User: The target is holo-[acyl-carrier-protein] synthase from Micrococcales.

Target sequence: MIRGIGIDVVNIERFAETIRRTPALVGRLFTAKESEGLTARSLAARFAAKEALAKALGAPGGLAWHDAVIEGGRGEPPVIRLTGTCADRAAQLGATRWHVSLTHDEPVAQAVVILEG

Starting nanobody, numbered sequentially along the chain: QVQLVESGGGLVQAGGSLRLSCAASERTPSINTMGWFRQAPGKEREFVAAINWINGSTDYADSVKGRFTISRDNNKNTISLQMNSLKPEDTAVYYCAATSAAMGGSDLEVYRHWGQGTQVTVSS

Modelled complex:
Amino acid sequence: MIRGIGIDVVNIERFAETIRRTPALVGRLFTAKESEGLTARSLAARFAAKEALAKALGAPGGLAWHDAVIEGGRGEPPVIRLTGTCADRAAQLGATRWHVSLTHDEPVAQAVVILEG
Amino acid sequence: QVQLVESGGGLVQAGGSLRLSCAASERTPSINTMGWFRQAPGKEREFVAAINWINGSTDYADSVKGRFTISRDNNKNTISLQMNSLKPEDTAVYYCAATSAAMGGSDLEVYRHWGQGTQVTVSS
């Protein structure tokens, strides 16, 4: 049974300008391992994934950026690992599995998240 | 293009109350969170309160918790900040802000739309 669906679209150039202006934001949005070696385009897609996840979880207050970690995507399908605030909310919704898909084609990056359980 | 307009600021004695309002020119599909920030003279802008526009979940700075209440009126595209038990330390310019972010509503760096601000002065 689908427990939640979320989608988000991010303008790549706008996102790149934001992190250029405020480099510390990268560490607030992503763990160091999550962001290592990634371009602004790849980070924009992963930001879209975190926002899509938040929407699939019903956009409750108090979700933490680092509790939703995007892994893979360099030759392997991306996955989201949930911990803490995000895992707790997924359990409240009865979600036991989740799926993410990322894409980008200038000028946008997009993500969709589906929660199952 | 969303425009944010604050109102309701003014001069009030300590212990008094004020209610701020913020009208958005339109609600775009991308806006998820609205909030209030404040900046006192010589200080950095700081978070006050935020509300998720979709589900109504709220968050407050510790310094205002229990005294301030943020609310929304989706029919009028407004948020409000009820400020009770005001202290001289609450004196600041109060800014309304909006973001597409569903997370991190206390983080001023994620807010892209800002009002011009309204002055609140709390006298002893």
């Amino acid at each position: 049974m689908i427990r939640g669906i979320g989608i988000d679209v991010v303008n790549i150039e706008r996102f790149a300008e934001t992190i250029r202006r405020t480099p510390a934001l990268v560490g607030r949005l992503f763990t160091a391992k999550e962001s290592e070696g990634l371009t602004a385009r790849s980070l924009a897609a992963r930001f879209a994934a975190k926002e899509a996840l938040a929407k699939a979880l019903g956009a409750p207050g108090g979700l933490a950026w680092h509790d939703a970690v995007i892994e893979g995507g360099r030759g392997e399908p991306p996955v989201i690992r949930l911990t803490g605030t995000c895992a707790d909310r997924a359990a409240q919704l009865g979600a036991t599995r989740w799926h993410v898909s990322l894409t980008h084609d200038e000028p946008v990056a997009q993500a969709v998240v589906i929660l199952e359980g | 293009q969303v425009q944010l307009v604050e109102s309701g600021g003014g001069l009030v004695q300590a212990g008094g109350s004020l209610r701020l309002s913020c009208a958005a020119s339109e609600r775009t599909p991308s806006i998820n969170t609205m909030g209030w920030f404040r900046q006192a003279p010589g200080k950095e802008r700081e978070f006050v309160a935020a509300i998720n526009w979709i589900n109504g979940s709220t968050d407050y700075a510790d310094s205002v918790k229990g005294r301030f209440t943020i609310s929304r009126d989706n029919n009028k595209n407004t948020i409000s900040l009820q400020m009770n038990s005001l202290k001289p330390e609450d004196t600041a310019v109060y800014y309304c802000a909006a973001t597409s972010a569903a997370m991190g509503g206390s983080d001023l760096e994620v807010y892209r739309h800002w009002g011009q601000g309204t002055q609140v002065t709390v006298s002893s």

Expert: All structures and binding effects here are computed predictions that experiments would need to confirm.

User: The binder's N52, in CDR2, grazes target A59. Does N52T leave binding intact?

Expert: No, it is predicted to impair binding. The variant has no reliably modelled position on the target, so contacts cannot explain why. Threonine's branched side chain may fit this loop poorly.

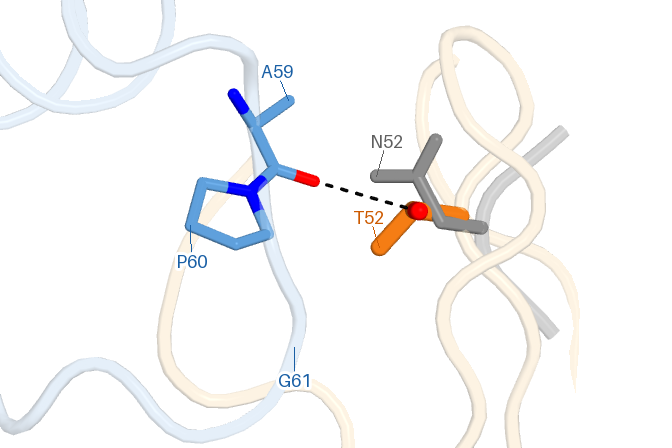
N52T is shown near target A59, P60 and G61, with the old side chain gray, the new one orange and target residues blue. Throughout, dashed lines are the polar contacts of just the one model drawn; the text counts only contacts that most of the models share.

User: Next, N52G is paired with N55Q in CDR2, where N55 hydrogen-bonds to the backbone of target G58 and A59. True or false: relative to the parent sequence, this pair would favor binding.

Expert: False; predicted binding is about the same. G52 brushes target A59 and P60, while Q55 bonds to the backbone of target K55. The longer amide may simply trade one backbone attachment for another. Neither swap is kept.

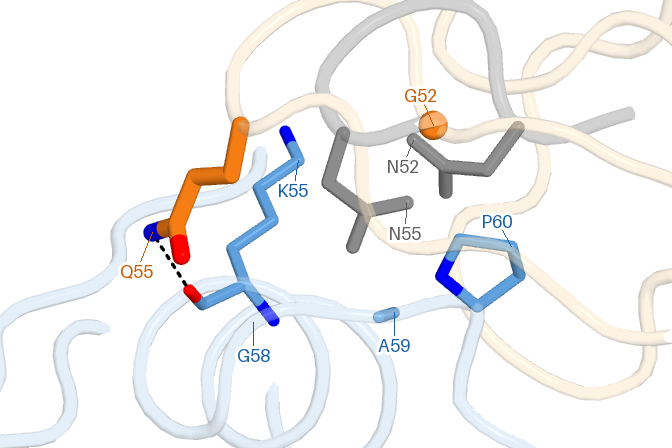
N52G and N55Q are shown with target K55, G58, A59 and P60.

User: In CDR3, M103 nestles against target A54, L63 and W65, and D107 forms a salt bridge with target R28. If M103H and D107G were made, would binding suffer?

Expert: Yes, it is expected to suffer, and no dependable bound arrangement emerges. Polar, rigid histidine may suit that hydrophobic patch less than flexible methionine, and glycine cannot form the salt bridge. Either swap could be responsible.

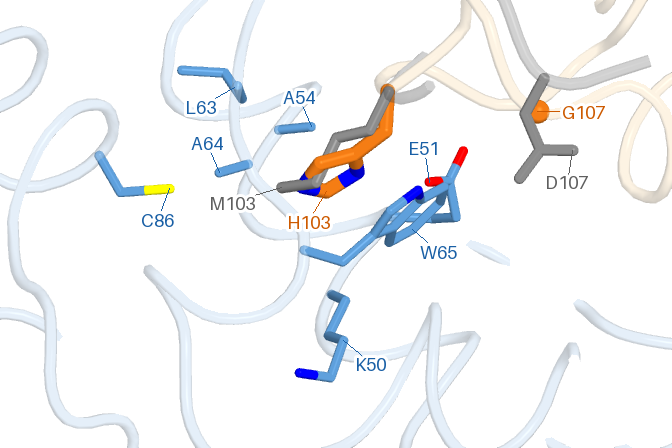
M103H and D107G are shown with target residues including A54, L63 and W65.

User: V110, also in CDR3, makes no consistent contact with the target. Does the V110L variant hold on more tightly?

Expert: Seemingly yes, and by a large predicted margin. L110 reaches target F47 and W65, while binder E109 exchanges a hydrogen bond to target T22 for a salt bridge with R28. Leucine's extra length probably lets it bury aromatic surface that valine misses. This variant becomes the parent sequence.

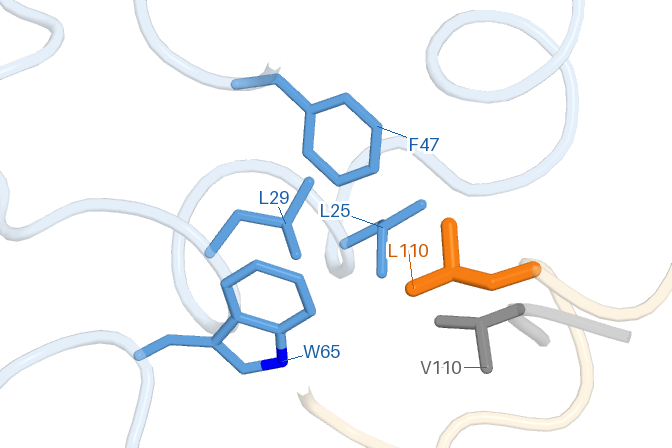
V110L is shown with target L25, L29, F47 and W65.

User: In CDR3, A101 skims target E51, while A102 bonds to E51 through its own backbone and rests against target K55. Do A101V and A102F leave binding intact?

Expert: No, they impair modelled binding. V101 meets target E51 and W65, and F102 keeps alanine's contacts while adding target A59. Added contact does not explain a loss, though the bulkier side chains may strain the loop.

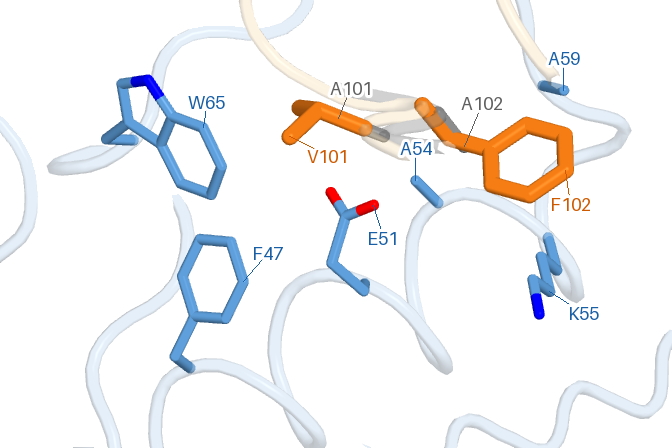
A101V and A102F are shown with target F47, E51, K55, A59 and W65.

User: A102S alters that same binder site, and L110H replaces the leucine lying against target F47 and W65. True or false: together they would favor binding.

Expert: False; they are predicted to disfavor it strongly, and the binder cannot be placed with confidence. Putting polar histidine into a hydrophobic patch is a plausible cause, but serine's share cannot be separated.

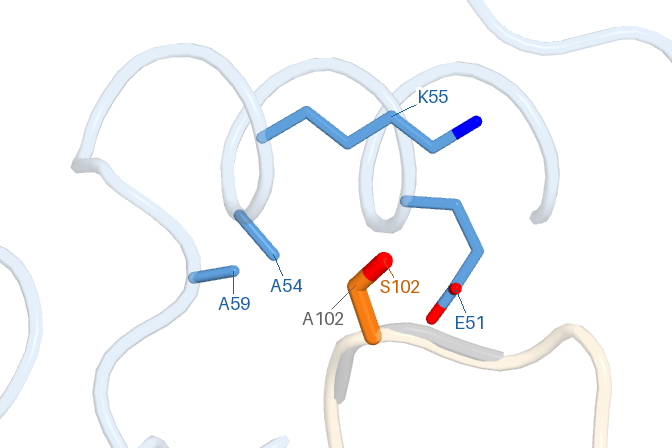
A102S is shown with target E51, A54, K55 and A59.

User: Binder A101 only skims target E51, whereas E109 leans on target T22 and pairs with R28. If A101Y and E109G were made, would binding suffer?

Expert: Yes, computed binding suffers. Y101 lies against target F47 and E51, while G109 keeps only faint contact with target T18, R21, T22 and L25. Tyrosine may crowd the loop, or the lost salt bridge may matter here.

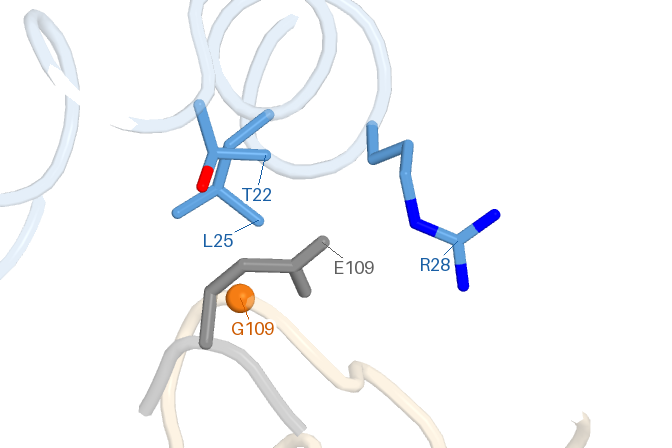
E109G is shown with target T22, L25 and R28.

User: Binder A102 touches target E51 and K55, and D107 has its salt bridge to target R28 plus a hydrogen bond to W65. Does the variant with A102V and D107V hold on more tightly?

Expert: Seemingly yes; its predicted grip improves. V102 preserves alanine's contacts, and V107 rests against target R28. Binder I54, D59 and M103 gain contact with target A59, G62 and K50, respectively. The valines may seat the binder more snugly, though neither can be credited alone. Both join the parent sequence.

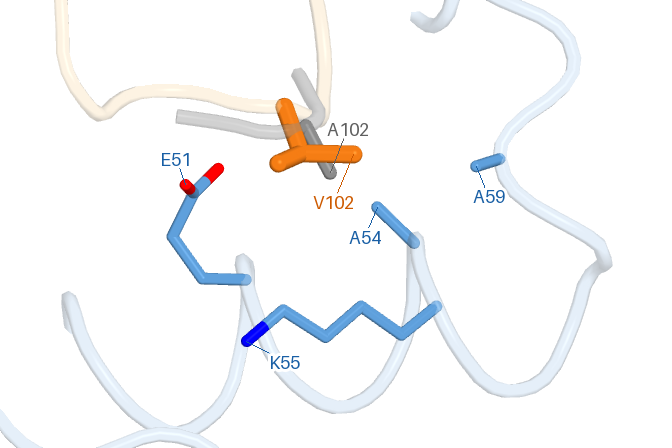
A102V is shown with target E51, A54, K55 and A59.

User: CDR2's S57 bonds to the backbone of target A59 and touches P60. Binder L110 now sits among target L25, L29, F47 and W65. Do S57Y and L110F leave binding intact?

Expert: No, the prediction is weaker binding. Y57 touches target A59 and P60 without the hydrogen bond, and F110 gains target T18 but loses W65. Binder N52, I54 and D59 also lose their hold on the target loop around A59. The rings may be too large to preserve the fit.

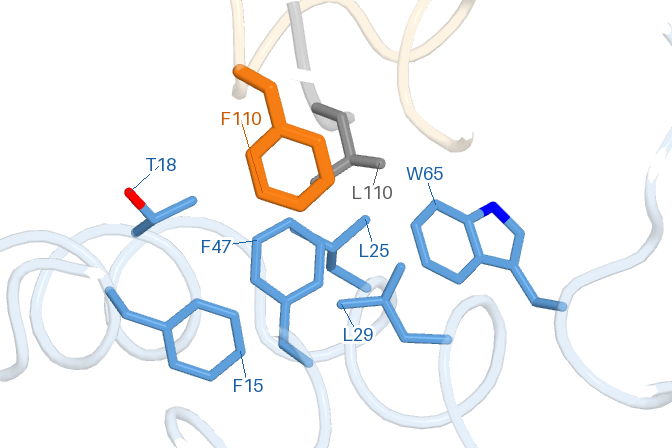
L110F is shown with target T18, L25, L29, F47 and W65.

User: In CDR3, V107 rests against target R28, and R112 lies near the similarly charged target R14. True or false: V107E with R112D would favor binding.

Expert: False; modelled binding is essentially unaffected. E107 forms a salt bridge with target R28 and a hydrogen bond with W65, while D112 hardly reaches target R14. Better charge matching may be offset by lost contacts at binder N52, I54 and D59. The parent sequence stays.

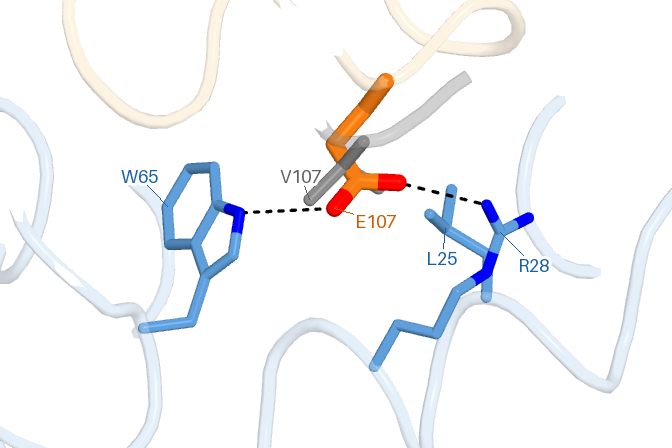
V107E is shown with target L25, R28 and W65.

User: CDR3's S100 grazes target E51, and L110 fills its hydrophobic patch. If S100L and L110T were made, would binding suffer?

Expert: Yes, it is predicted to suffer. L100 still only grazes target E51, and T110 makes slight contact with target L25, L29 and W65. Shorter, more polar threonine probably leaves the patch underfilled, even though binder A101 and V107 now reach target W65.

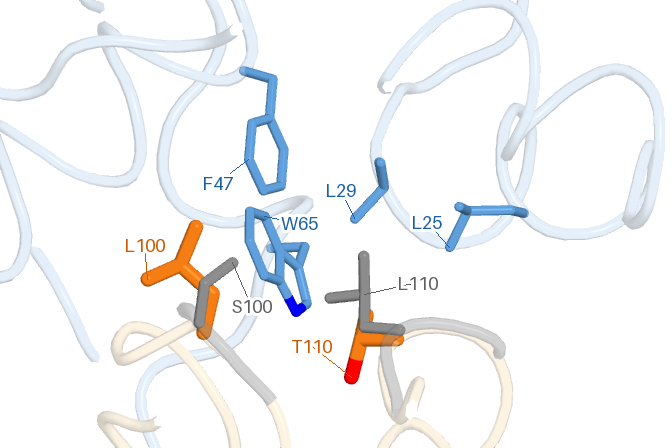
S100L and L110T are shown with target L25, L29, F47 and W65.

User: Now L110T comes with D59N, at a CDR2 position touching target G62. Does this variant hold on more tightly?

Expert: Seemingly not; its computed grip loosens. N59 still touches target G62, but T110 retains only target W65. Both variants carrying L110T fare worse, which points toward losing leucine without isolating it.

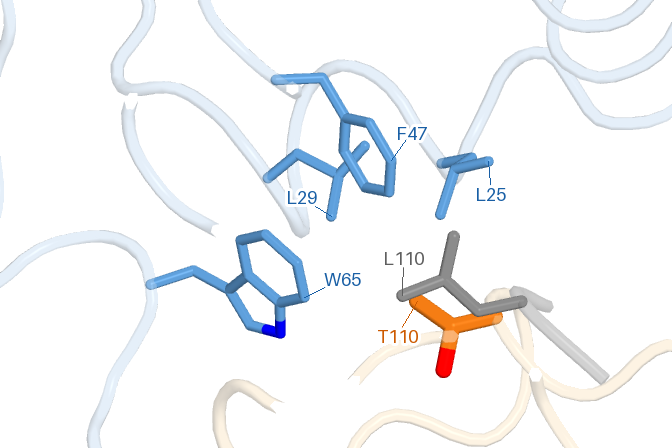
L110T is shown with target L25, L29, F47 and W65.

User: Binder V102 contacts target E51 and K55, and nearby G104 brushes target G62, L63 and W65. Do V102W and G104D leave binding intact?

Expert: No, they are expected to impair it. W102 keeps the backbone bond and lies against target E51, K55 and A59, and D104 meets target W65. However, binder N52, I54 and D59 lose contacts. Tryptophan may push CDR2 away, or aspartate may restrict a turn that suits glycine.

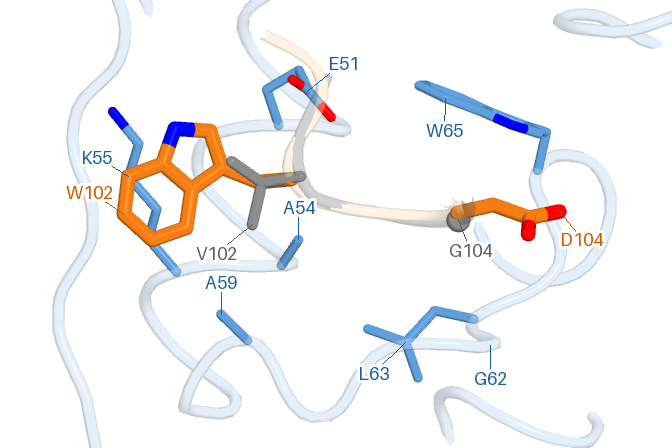
V102W and G104D are shown with target E51, K55, A59, G62, L63 and W65.

User: CDR3's G105 has no lasting target contact, while E109 touches target T22 and L25 and pairs with R28. True or false: G105L with E109G would favor binding.

Expert: True, according to the predictions. L105 settles against target G61, and binder G104 gains backbone hydrogen bonds to target L63 and W65. G109 makes only glancing contact, and binder N52, I54 and D59 lose interactions. Since E109G also appears in a weaker variant, a leucine-assisted seating of CDR3 is plausible, though unproven. Both swaps enter the parent sequence.

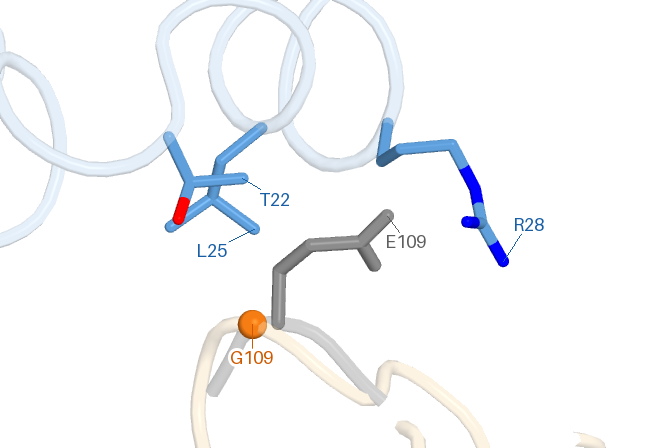
E109G is shown with target T22, L25 and R28.

User: Binder V102 now contacts target E51, K55 and A59, and L105 lies against target G61. If V102A and L105G were made, would binding suffer?

Expert: Yes, predicted binding suffers greatly. A102 keeps target E51 and K55 but loses A59, and G105 loses steady contact. Hydrogen bonds from binder S57 and G104 also vanish, suggesting that valine, leucine or both help position the surrounding loops.

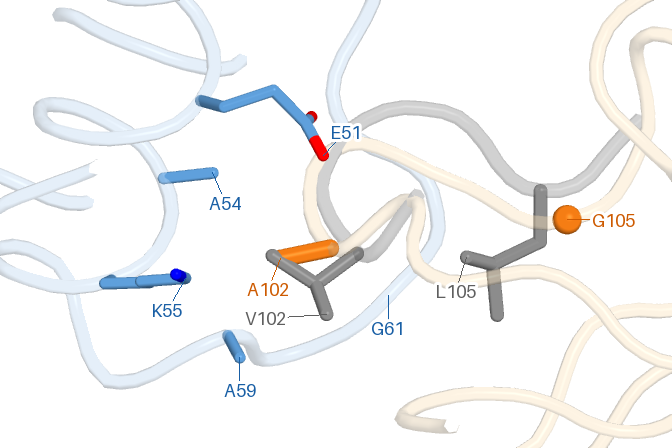
V102A and L105G are shown with target E51, A54, K55, A59 and G61.

User: Which design comes out best overall?

Expert: The one carrying A102V, G105L, D107V, E109G and V110L. It is predicted to bind far better than the start, with a confidently modelled interface.

Final sequence: QVQLVESGGGLVQAGGSLRLSCAASERTPSINTMGWFRQAPGKEREFVAAINWINGSTDYADSVKGRFTISRDNNKNTISLQMNSLKPEDTAVYYCAATSAVMGLSVLGLYRHWGQGTQVTVSS

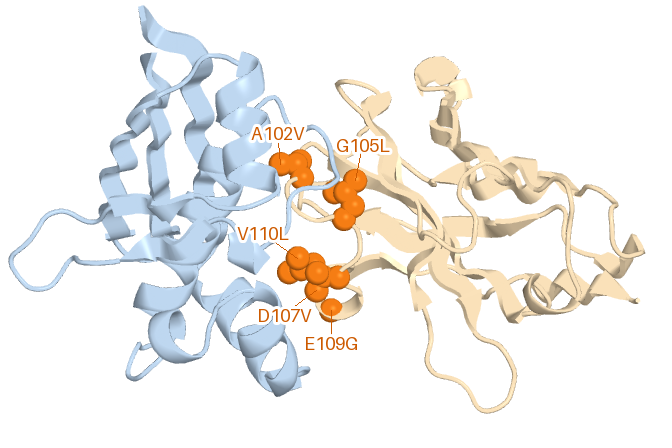
The final complex shows the target in pale blue, the binder in pale orange and side chains changed from the start as orange spheres.

User: What does this target want from a binder?

Expert: The predictions favor medium-sized hydrophobic side chains in CDR3. The clearest case is leucine at 110, against target L25, L29, F47 and W65. Binder M103 covers target K50, A54, L63 and W65, V102 meets target K55 and A59, and L105 meets target G61, though support for these comes from paired swaps.

Hydrogen bonds complete the modelled fit. The binder's backbone from V102 to G104 engages target E51, L63 and W65, while its polar N55 and S57 side chains hold the target backbone around G58 and A59. Salt bridges to target R28 appear dispensable.

The predictions argue against threonine at binder position 52 and, with the caution due to paired swaps, against polar residues at 110, aromatic rings at 57, 101, 102 or 110, and replacing M103 or G104.